Side-chain variants of a nanobody directed at an Alteromonadales DUF2750 domain-containing protein

Target sequence: MSELTEKQIAAIDSMSDQVRFDHLLKNIKQQQSVWTLANDSGCLLIDTGEEQCLLLFSHEQLAAYWGAQEHQEFQPLEIQLSVFTEKWLPGMANDGFYLACQPNLQGEAFVESPTEFAASFI

Starting nanobody (VHH) sequence: EVQLVESGGGLVQPGGSLTLSCAASGFTISYYEMAWYRQAPGKKRELVAFITTSGSTLYMDSVKGRFTISRDNAKNSVYLQMNSLRAEDTAVYYCAAWPGPGGASSWGQGTLVTVSS

The predicted pose of the binder on its target:
Amino acid sequence: MSELTEKQIAAIDSMSDQVRFDHLLKNIKQQQSVWTLANDSGCLLIDTGEEQCLLLFSHEQLAAYWGAQEHQEFQPLEIQLSVFTEKWLPGMANDGFYLACQPNLQGEAFVESPTEFAASFI
Amino acid sequence: EVQLVESGGGLVQPGGSLTLSCAASGFTISYYEMAWYRQAPGKKRELVAFITTSGSTLYMDSVKGRFTISRDNAKNSVYLQMNSLRAEDTAVYYCAAWPGPGGASSWGQGTLVTVSS
């Protein structure tokens, strides 16, 4: 796993939603894993009033830093990319969950359906 | 039929050790995050240990350093090595599979661990 510096974290945080999404895809394809936040009961899902979103991060340090803001009871969880795309995404599509991709510290993120996210890995 | 079968429980004195096993049938564990939970009488079920498909692990604070979860995908099995057992570890232990972000969705029947002098 690559380690991020504070300067790198700040640089990613300053990117637009689309650029952070592209950064997420590049890194998770290369590392073959993706990070989210989880606790005893399951993963953190952010409810926007219209949909519930699973948060996705390219790196453990990004997940940990984001979670430390207001979600200290959650910890970073690494998911193997093949498991995520083959098992998690189809189930999430059935349950109506969405993805918030590489959110910044203000909580802004590119939001995408599981079906459209899966298409990125054809 | 999907099944998870726990074994290896028993009576053990404080400070002792046990190895729990979980054999899966009807599916292959290689595609699932796997976990051990426990439930003491009159208490809610709690996560003890979690292992990803790549082998990364998480533990509840009270068992860190004492318990070790492992998986053997070739044997379709998950294990929990329990060392330095304490009376508060007495519970029925359950193996579970996580199919997605909602947490555990498949459970075994459990194996009883009793830690008593």

The site on the target comprised a helical stretch (S82, V83, E86, K87, W88, M92), strand residues including A38, L54 and P76 to Q80, and a loop running from N39 through C43. Residues are numbered sequentially along each chain, without an antibody numbering scheme, and every change was made in the binder. All structures and binding effects described here were computed, and none is an experimental observation.

1. The first variant was P101->A + G102->Y, in CDR3. P101 had shared a main-chain hydrogen bond with target C43 and rested against target C43, W88, M92 and F97, while G102 had grazed target S41 and G42. The variant was predicted to lose affinity. It could not be placed reliably on the target, and either the loss of the proline ring or the added bulk beside it may have been responsible.

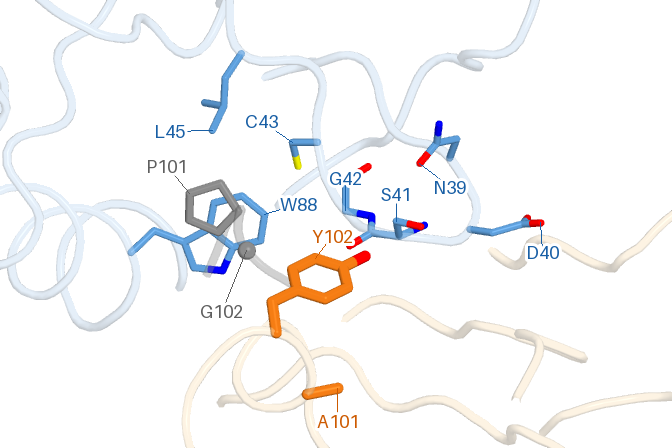
P101->A + G102->Y laid onto the earlier pose near target G42, C43 and W88, with old side chains gray, new ones orange and target residues blue. In every panel, a dashed line is a polar contact in that particular model; the text follows the consensus of the predictions, so the two can differ.

2. Y31->I + P101->F altered CDR1, where Y31 had leaned on target K87, together with the proline next to target C43 and W88. The pair appeared unfavorable to modelled binding. No dependable binding mode emerged. Although phenylalanine is hydrophobic, it is larger than proline and does not constrain the backbone in the same way; its effect could not be separated from that of the isoleucine.

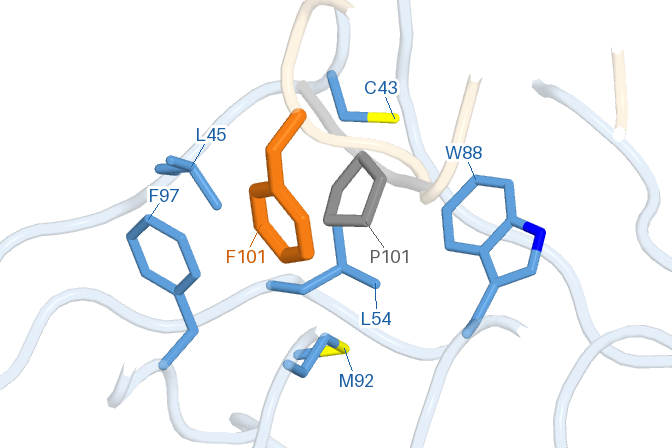
P101->F among target C43, L45, L54, W88, M92 and F97.

3. L58->R replaced a CDR2 leucine in light contact with target Q75, P76 and L77. The complex was predicted to be less tight than that of the working design, still the starting sequence. Its geometry was uncertain, though a positive charge may be poorly accommodated beside the target's nonpolar P76 and L77.

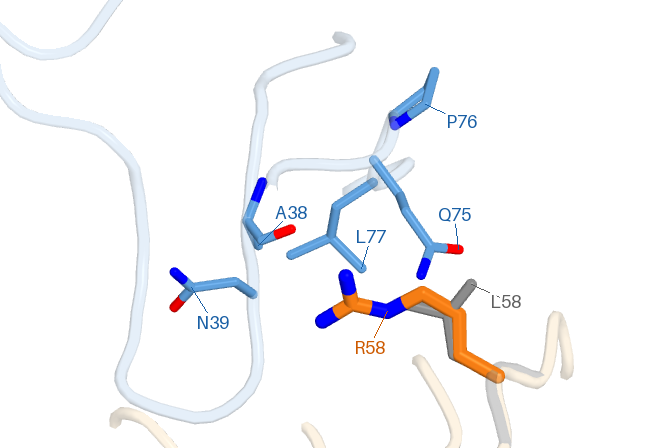
L58->R superimposed on the earlier pose, near target Q75, P76 and L77.

4. Y31->V + Y32->W changed two CDR1 tyrosines, the first lying against target K87 and the second just reaching it. In the calculations, this variant performed worse than the working design. Its contacts could not be assigned. Valine may have been too short to cover the lysine, or tryptophan too large for position 32.

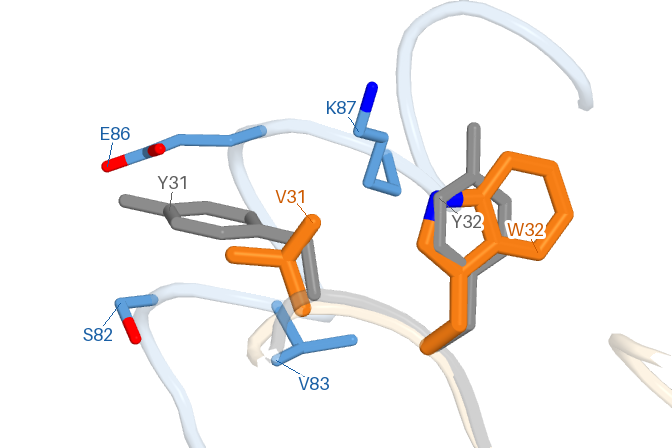
Y31->V + Y32->W laid onto the earlier pose, beside target S82, V83, E86 and K87.

5. T52->R + S54->D put two charges into CDR2, where T52 had skimmed target L77 and E78, and S54 had skimmed target Q80. Predicted affinity fell. No reliable structure was obtained, so there was no evidence that the arginine paired with target E78. Small, neutral side chains may fit more easily against this strand.

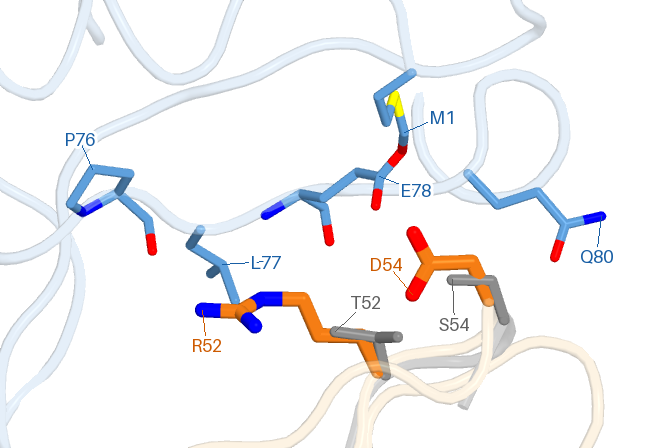
T52->R + S54->D overlaid on the earlier pose, near target L77, E78 and Q80.

6. F50->W + S56->R enlarged two CDR2 residues. F50 had sat against target L77, and S56 had made marginal contact with target E78. Placed in the working design, these changes were computed to be unfavorable to binding. The binder's orientation was unresolved. Crowding at target L77 is one possible cause, but the arginine could also have contributed.

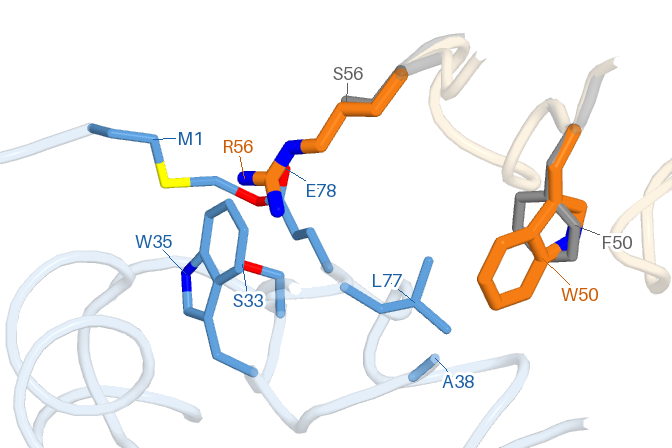
F50->W + S56->R laid onto the earlier pose, near target W35, L77 and E78.

7. W98->F shrank the CDR3 aromatic residue that had covered target G42. The resulting complex was expected to bind less tightly than the working design. It had no well-defined arrangement. Glycine leaves the backbone exposed, and the broad indole of tryptophan probably covers such a flat surface better than a single ring.

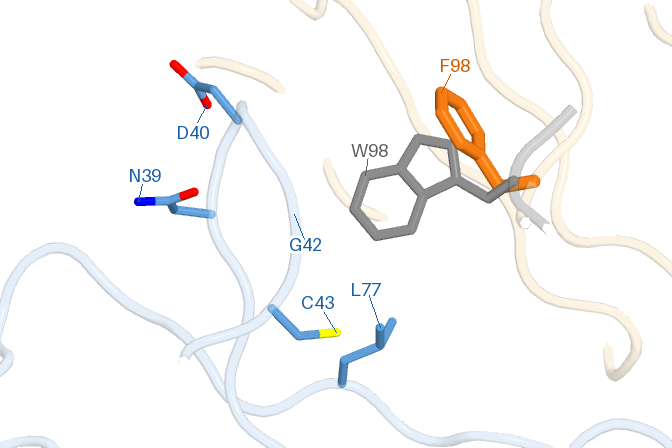
W98->F superimposed on the earlier pose, beside target N39, D40, G42 and C43.

8. T52->K changed only the threonine at the edge of target L77 and E78. Against the target, the variant was predicted to perform worse than the working design. Its placement was again uncertain. As with arginine in variant 5, the nearby target glutamate seemed insufficient to make a long, basic side chain worthwhile.

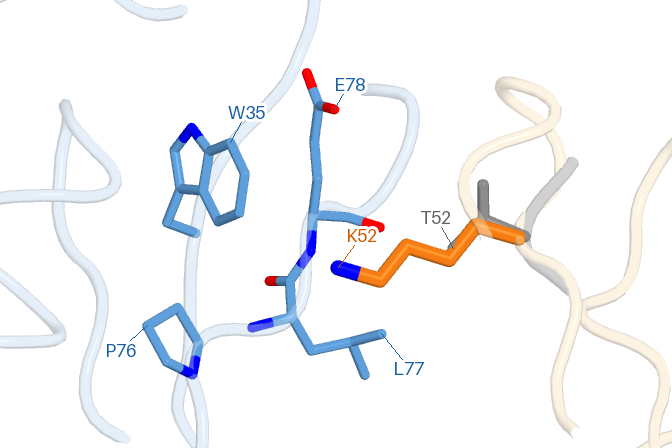
T52->K overlaid on the earlier pose, near target W35, P76, L77 and E78.

9. F50->N + P99->A removed the ring lying on target L77 and a CDR3 proline that had brushed target K87 and W88. The variant lost affinity in the model. No trustworthy contacts were available. Polar asparagine is plausibly a poor partner for leucine, and alanine may also have loosened CDR3.

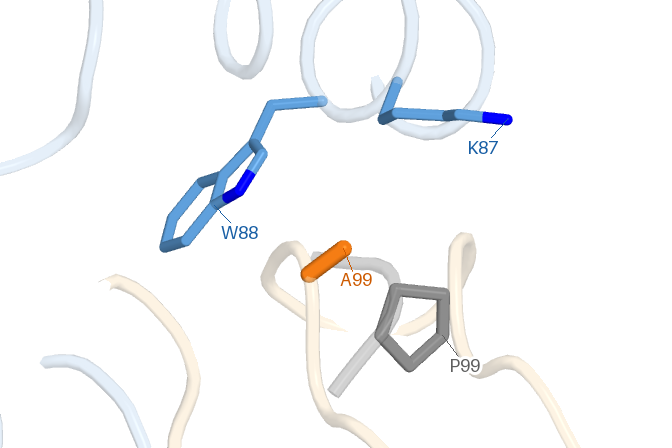
P99->A beside target K87 and W88.

10. Y31->W enlarged the CDR1 aromatic residue resting on target K87. The change was predicted to be strongly favorable to binding, and this variant became the working design. W31 lay against target V83 and E86 as well as K87. The larger ring probably spanned more of the helix, covering the valine and the aliphatic portions of the two charged side chains.

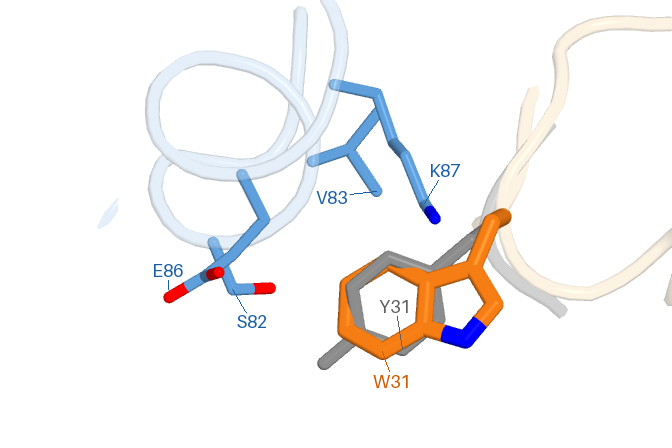
Y31->W beside target S82, V83, E86 and K87.

11. W98->Y was made in the design carrying W31, in which W98 had contacted target A38 and G42. The modelled complex bound far less tightly than the working design. It lacked a reliable geometry. Together with variant 7, this suggested that a six-membered ring, with or without a hydroxyl, cannot stand in for the indole here.

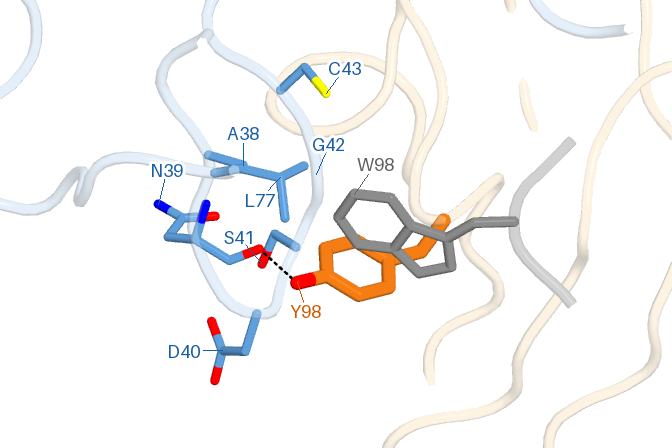
W98->Y near target A38, the N39 to C43 loop and L77.

12. F50->Y added a hydroxyl to the ring lying against target L77. The variant performed far worse than the working design in the prediction. Its position on the target was unresolved. The hydroxyl may have lacked room or a hydrogen-bonding partner, and a snug, nonpolar environment would also be consistent with the earlier tryptophan and asparagine variants.

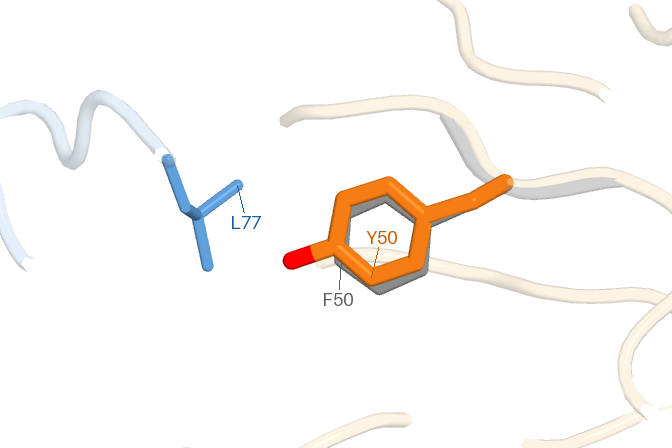
F50->Y laid onto the earlier pose, beside target L77.

13. Y32->D replaced the CDR1 tyrosine that had only just reached target K87. The variant gained predicted affinity and was carried forward. D32 formed a salt bridge with target K87. Elsewhere, binder S54 gained a backbone hydrogen bond to target Q80, and binder W98 came against target S41. The benefit could have arisen from the charge pairing, from removal of a bulky ring, or from both.

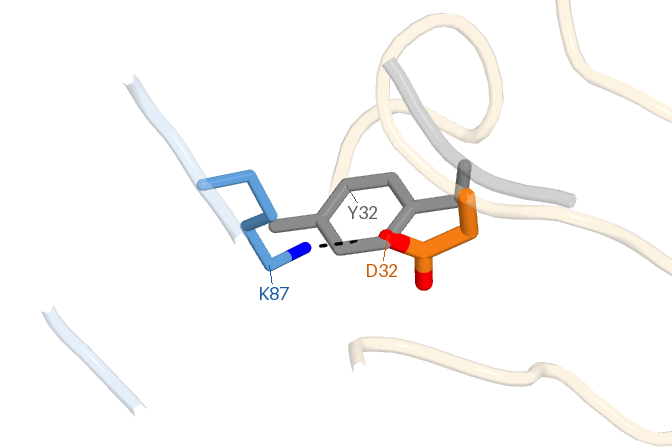
Y32->D beside target K87.

14. E33->D shortened a CDR1 glutamate in slight contact with target I79, V83 and W88. In the working design, now containing W31 and D32, this appeared highly unfavorable to computed binding. No dependable structure resulted, and the sparse contacts of E33 did not explain so large an effect from one methylene group.

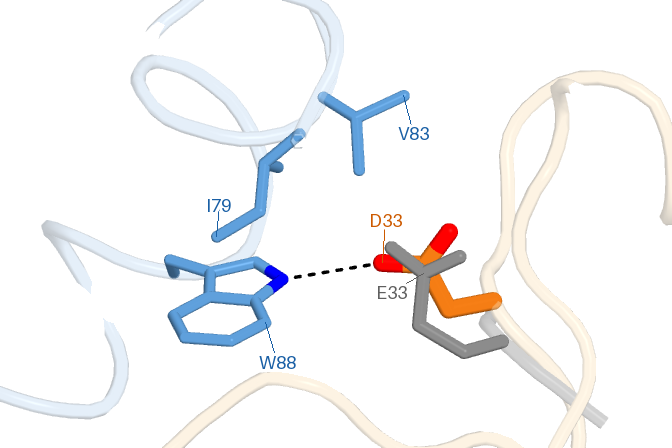
E33->D near target I79, V83 and W88.

15. L58->Y + P99->D changed two peripheral residues: L58 had grazed target Q75, and P99 had grazed target K87 and W88. The complex was predicted to bind more tightly, and both changes entered the working design. Y58 lightly touched target W35, P76, L77 and E78, while D99 settled against target K87. The backbone hydrogen bond from binder S54 to target Q80 was lost. A second carboxylate near the lysine may have helped, as may the wider reach of the tyrosine, but neither change was tested alone.

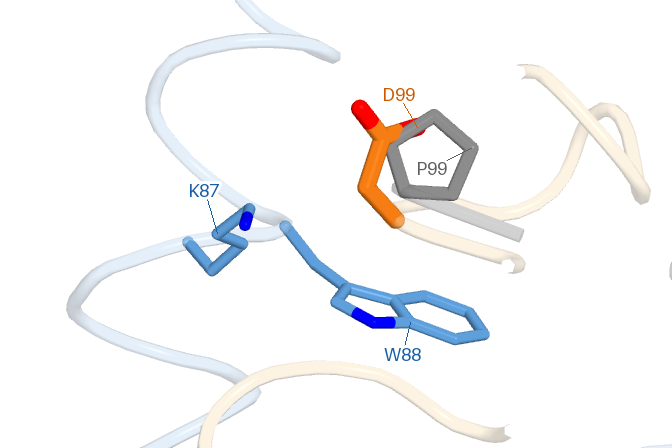
P99->D beside target K87 and W88.

16. P101->D + G103->A altered CDR3. P101 had been hydrogen-bonded through its backbone to target C43 and nestled among target C43, L54, W88 and M92, whereas G103 had skimmed target S41 and G42. The variant's predicted performance was far worse than that of the working design. It could not be positioned with confidence. Burying a carboxylate among hydrophobic residues is probably costly, although the alanine may also have strained the loop.

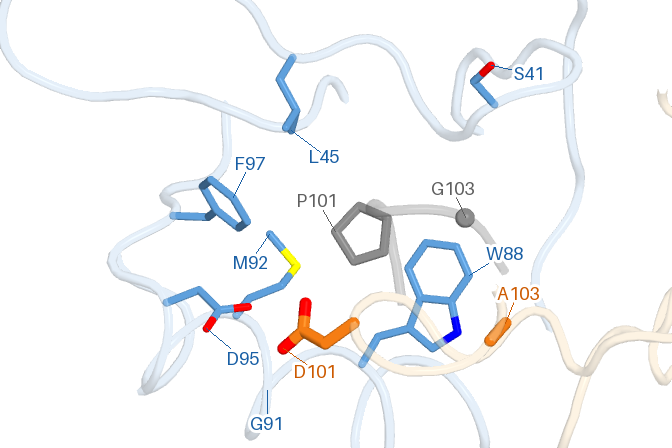
P101->D + G103->A overlaid on the earlier pose, near target S41, W88, M92 and F97.

17. D32->S removed the carboxylate that had formed the salt bridge with target K87. The variant kept about the same predicted affinity, and the working design retained D32. S32 made only slight contact with the lysine, while binder E33 gained a hydrogen bond to target W88. The salt bridge thus seemed dispensable in this background, perhaps because the new bond or binder D99 compensated. The gain in variant 13 may also have owed something to the smaller side chain.

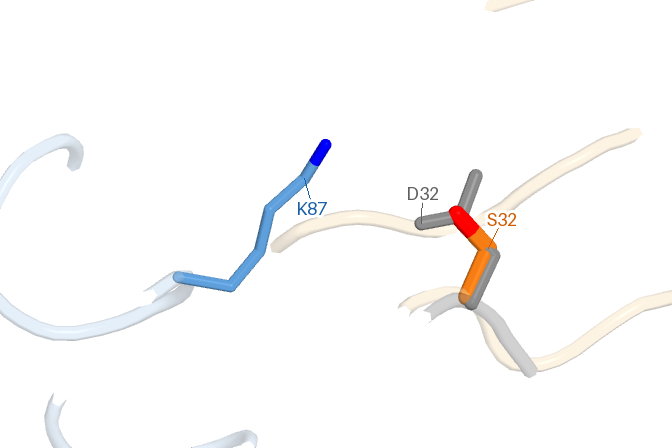
D32->S beside target K87.

18. T53->S + P101->Y changed both CDR2 and CDR3. T53 had hydrogen-bonded to target Q80 and pressed against target V83, and P101 had occupied the patch formed by target C43, L54, W88 and M92. The pair was computed to be very unfavorable to binding. S53 kept only faint contact with target Q80 and V83. Y101 preserved the main-chain bond to target C43, exchanged contact with target L54 for F97, and added a hydrogen bond to target D95. These additions apparently did not offset the losses at position 53, the removal of the rigid proline, or both.

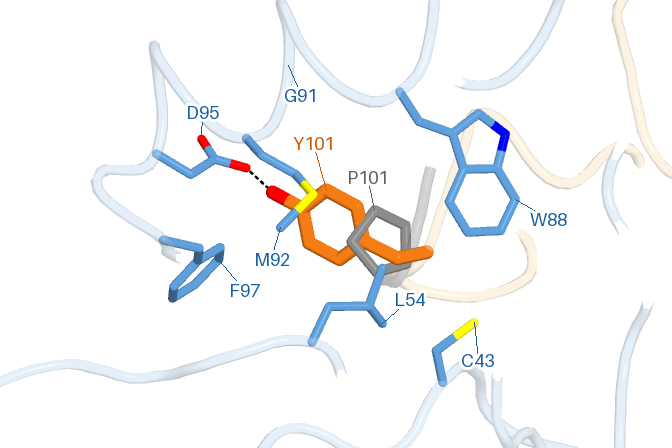
P101->Y among target C43, L54, W88, M92, D95 and F97.

The best design overall was variant 15, which carried Y31->W + Y32->D + L58->Y + P99->D. It was predicted to bind far better than the starting nanobody, and its interface was modelled with confidence.

Final nanobody sequence: EVQLVESGGGLVQPGGSLTLSCAASGFTISWDEMAWYRQAPGKKRELVAFITTSGSTYYMDSVKGRFTISRDNAKNSVYLQMNSLRAEDTAVYYCAAWDGPGGASSWGQGTLVTVSS

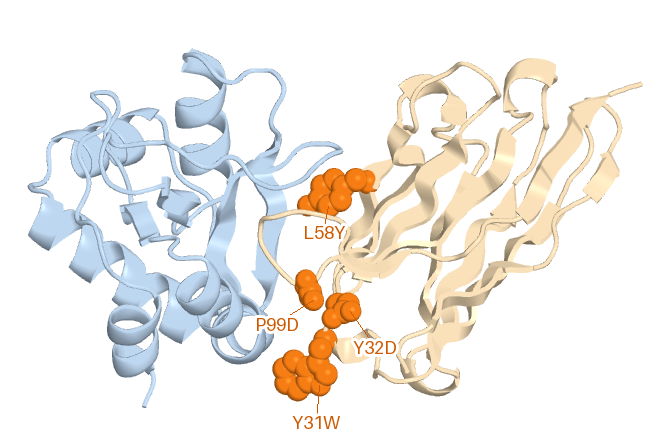
The whole final complex, with the target pale blue, the binder pale orange and the side chains that differ from the start shown as orange spheres.

For this target, the predictions favored ring-shaped side chains at four binder positions. Tryptophan at 31 gave the largest gain and, in the final complex, covered target S82, V83 and E86. Phenylalanine at 50 lay on target L77, and tryptophan at 98 on target A38 and G42. Proline at 101 combined a main-chain hydrogen bond to target C43 with contacts to target L54, W88 and M92, although it was only ever replaced alongside another change.

Around these, the predictions favored a small polar residue at binder position 32, either aspartate or serine, and glutamate at 33. Y58 and D99 were favored as a pair, with D99 joining D32 beside target K87. Binder T53 and S54 met target Q80, and in the framework, Y37 hydrogen-bonded to the backbone of target D40 while L47 rested against that residue.

The predictions argued against lysine at binder position 52, arginine at 58, and even conservative changes at 33, 50 and 98. On the weaker evidence of paired changes, they also argued against aliphatic residues at 31 and against giving up T53 or P101.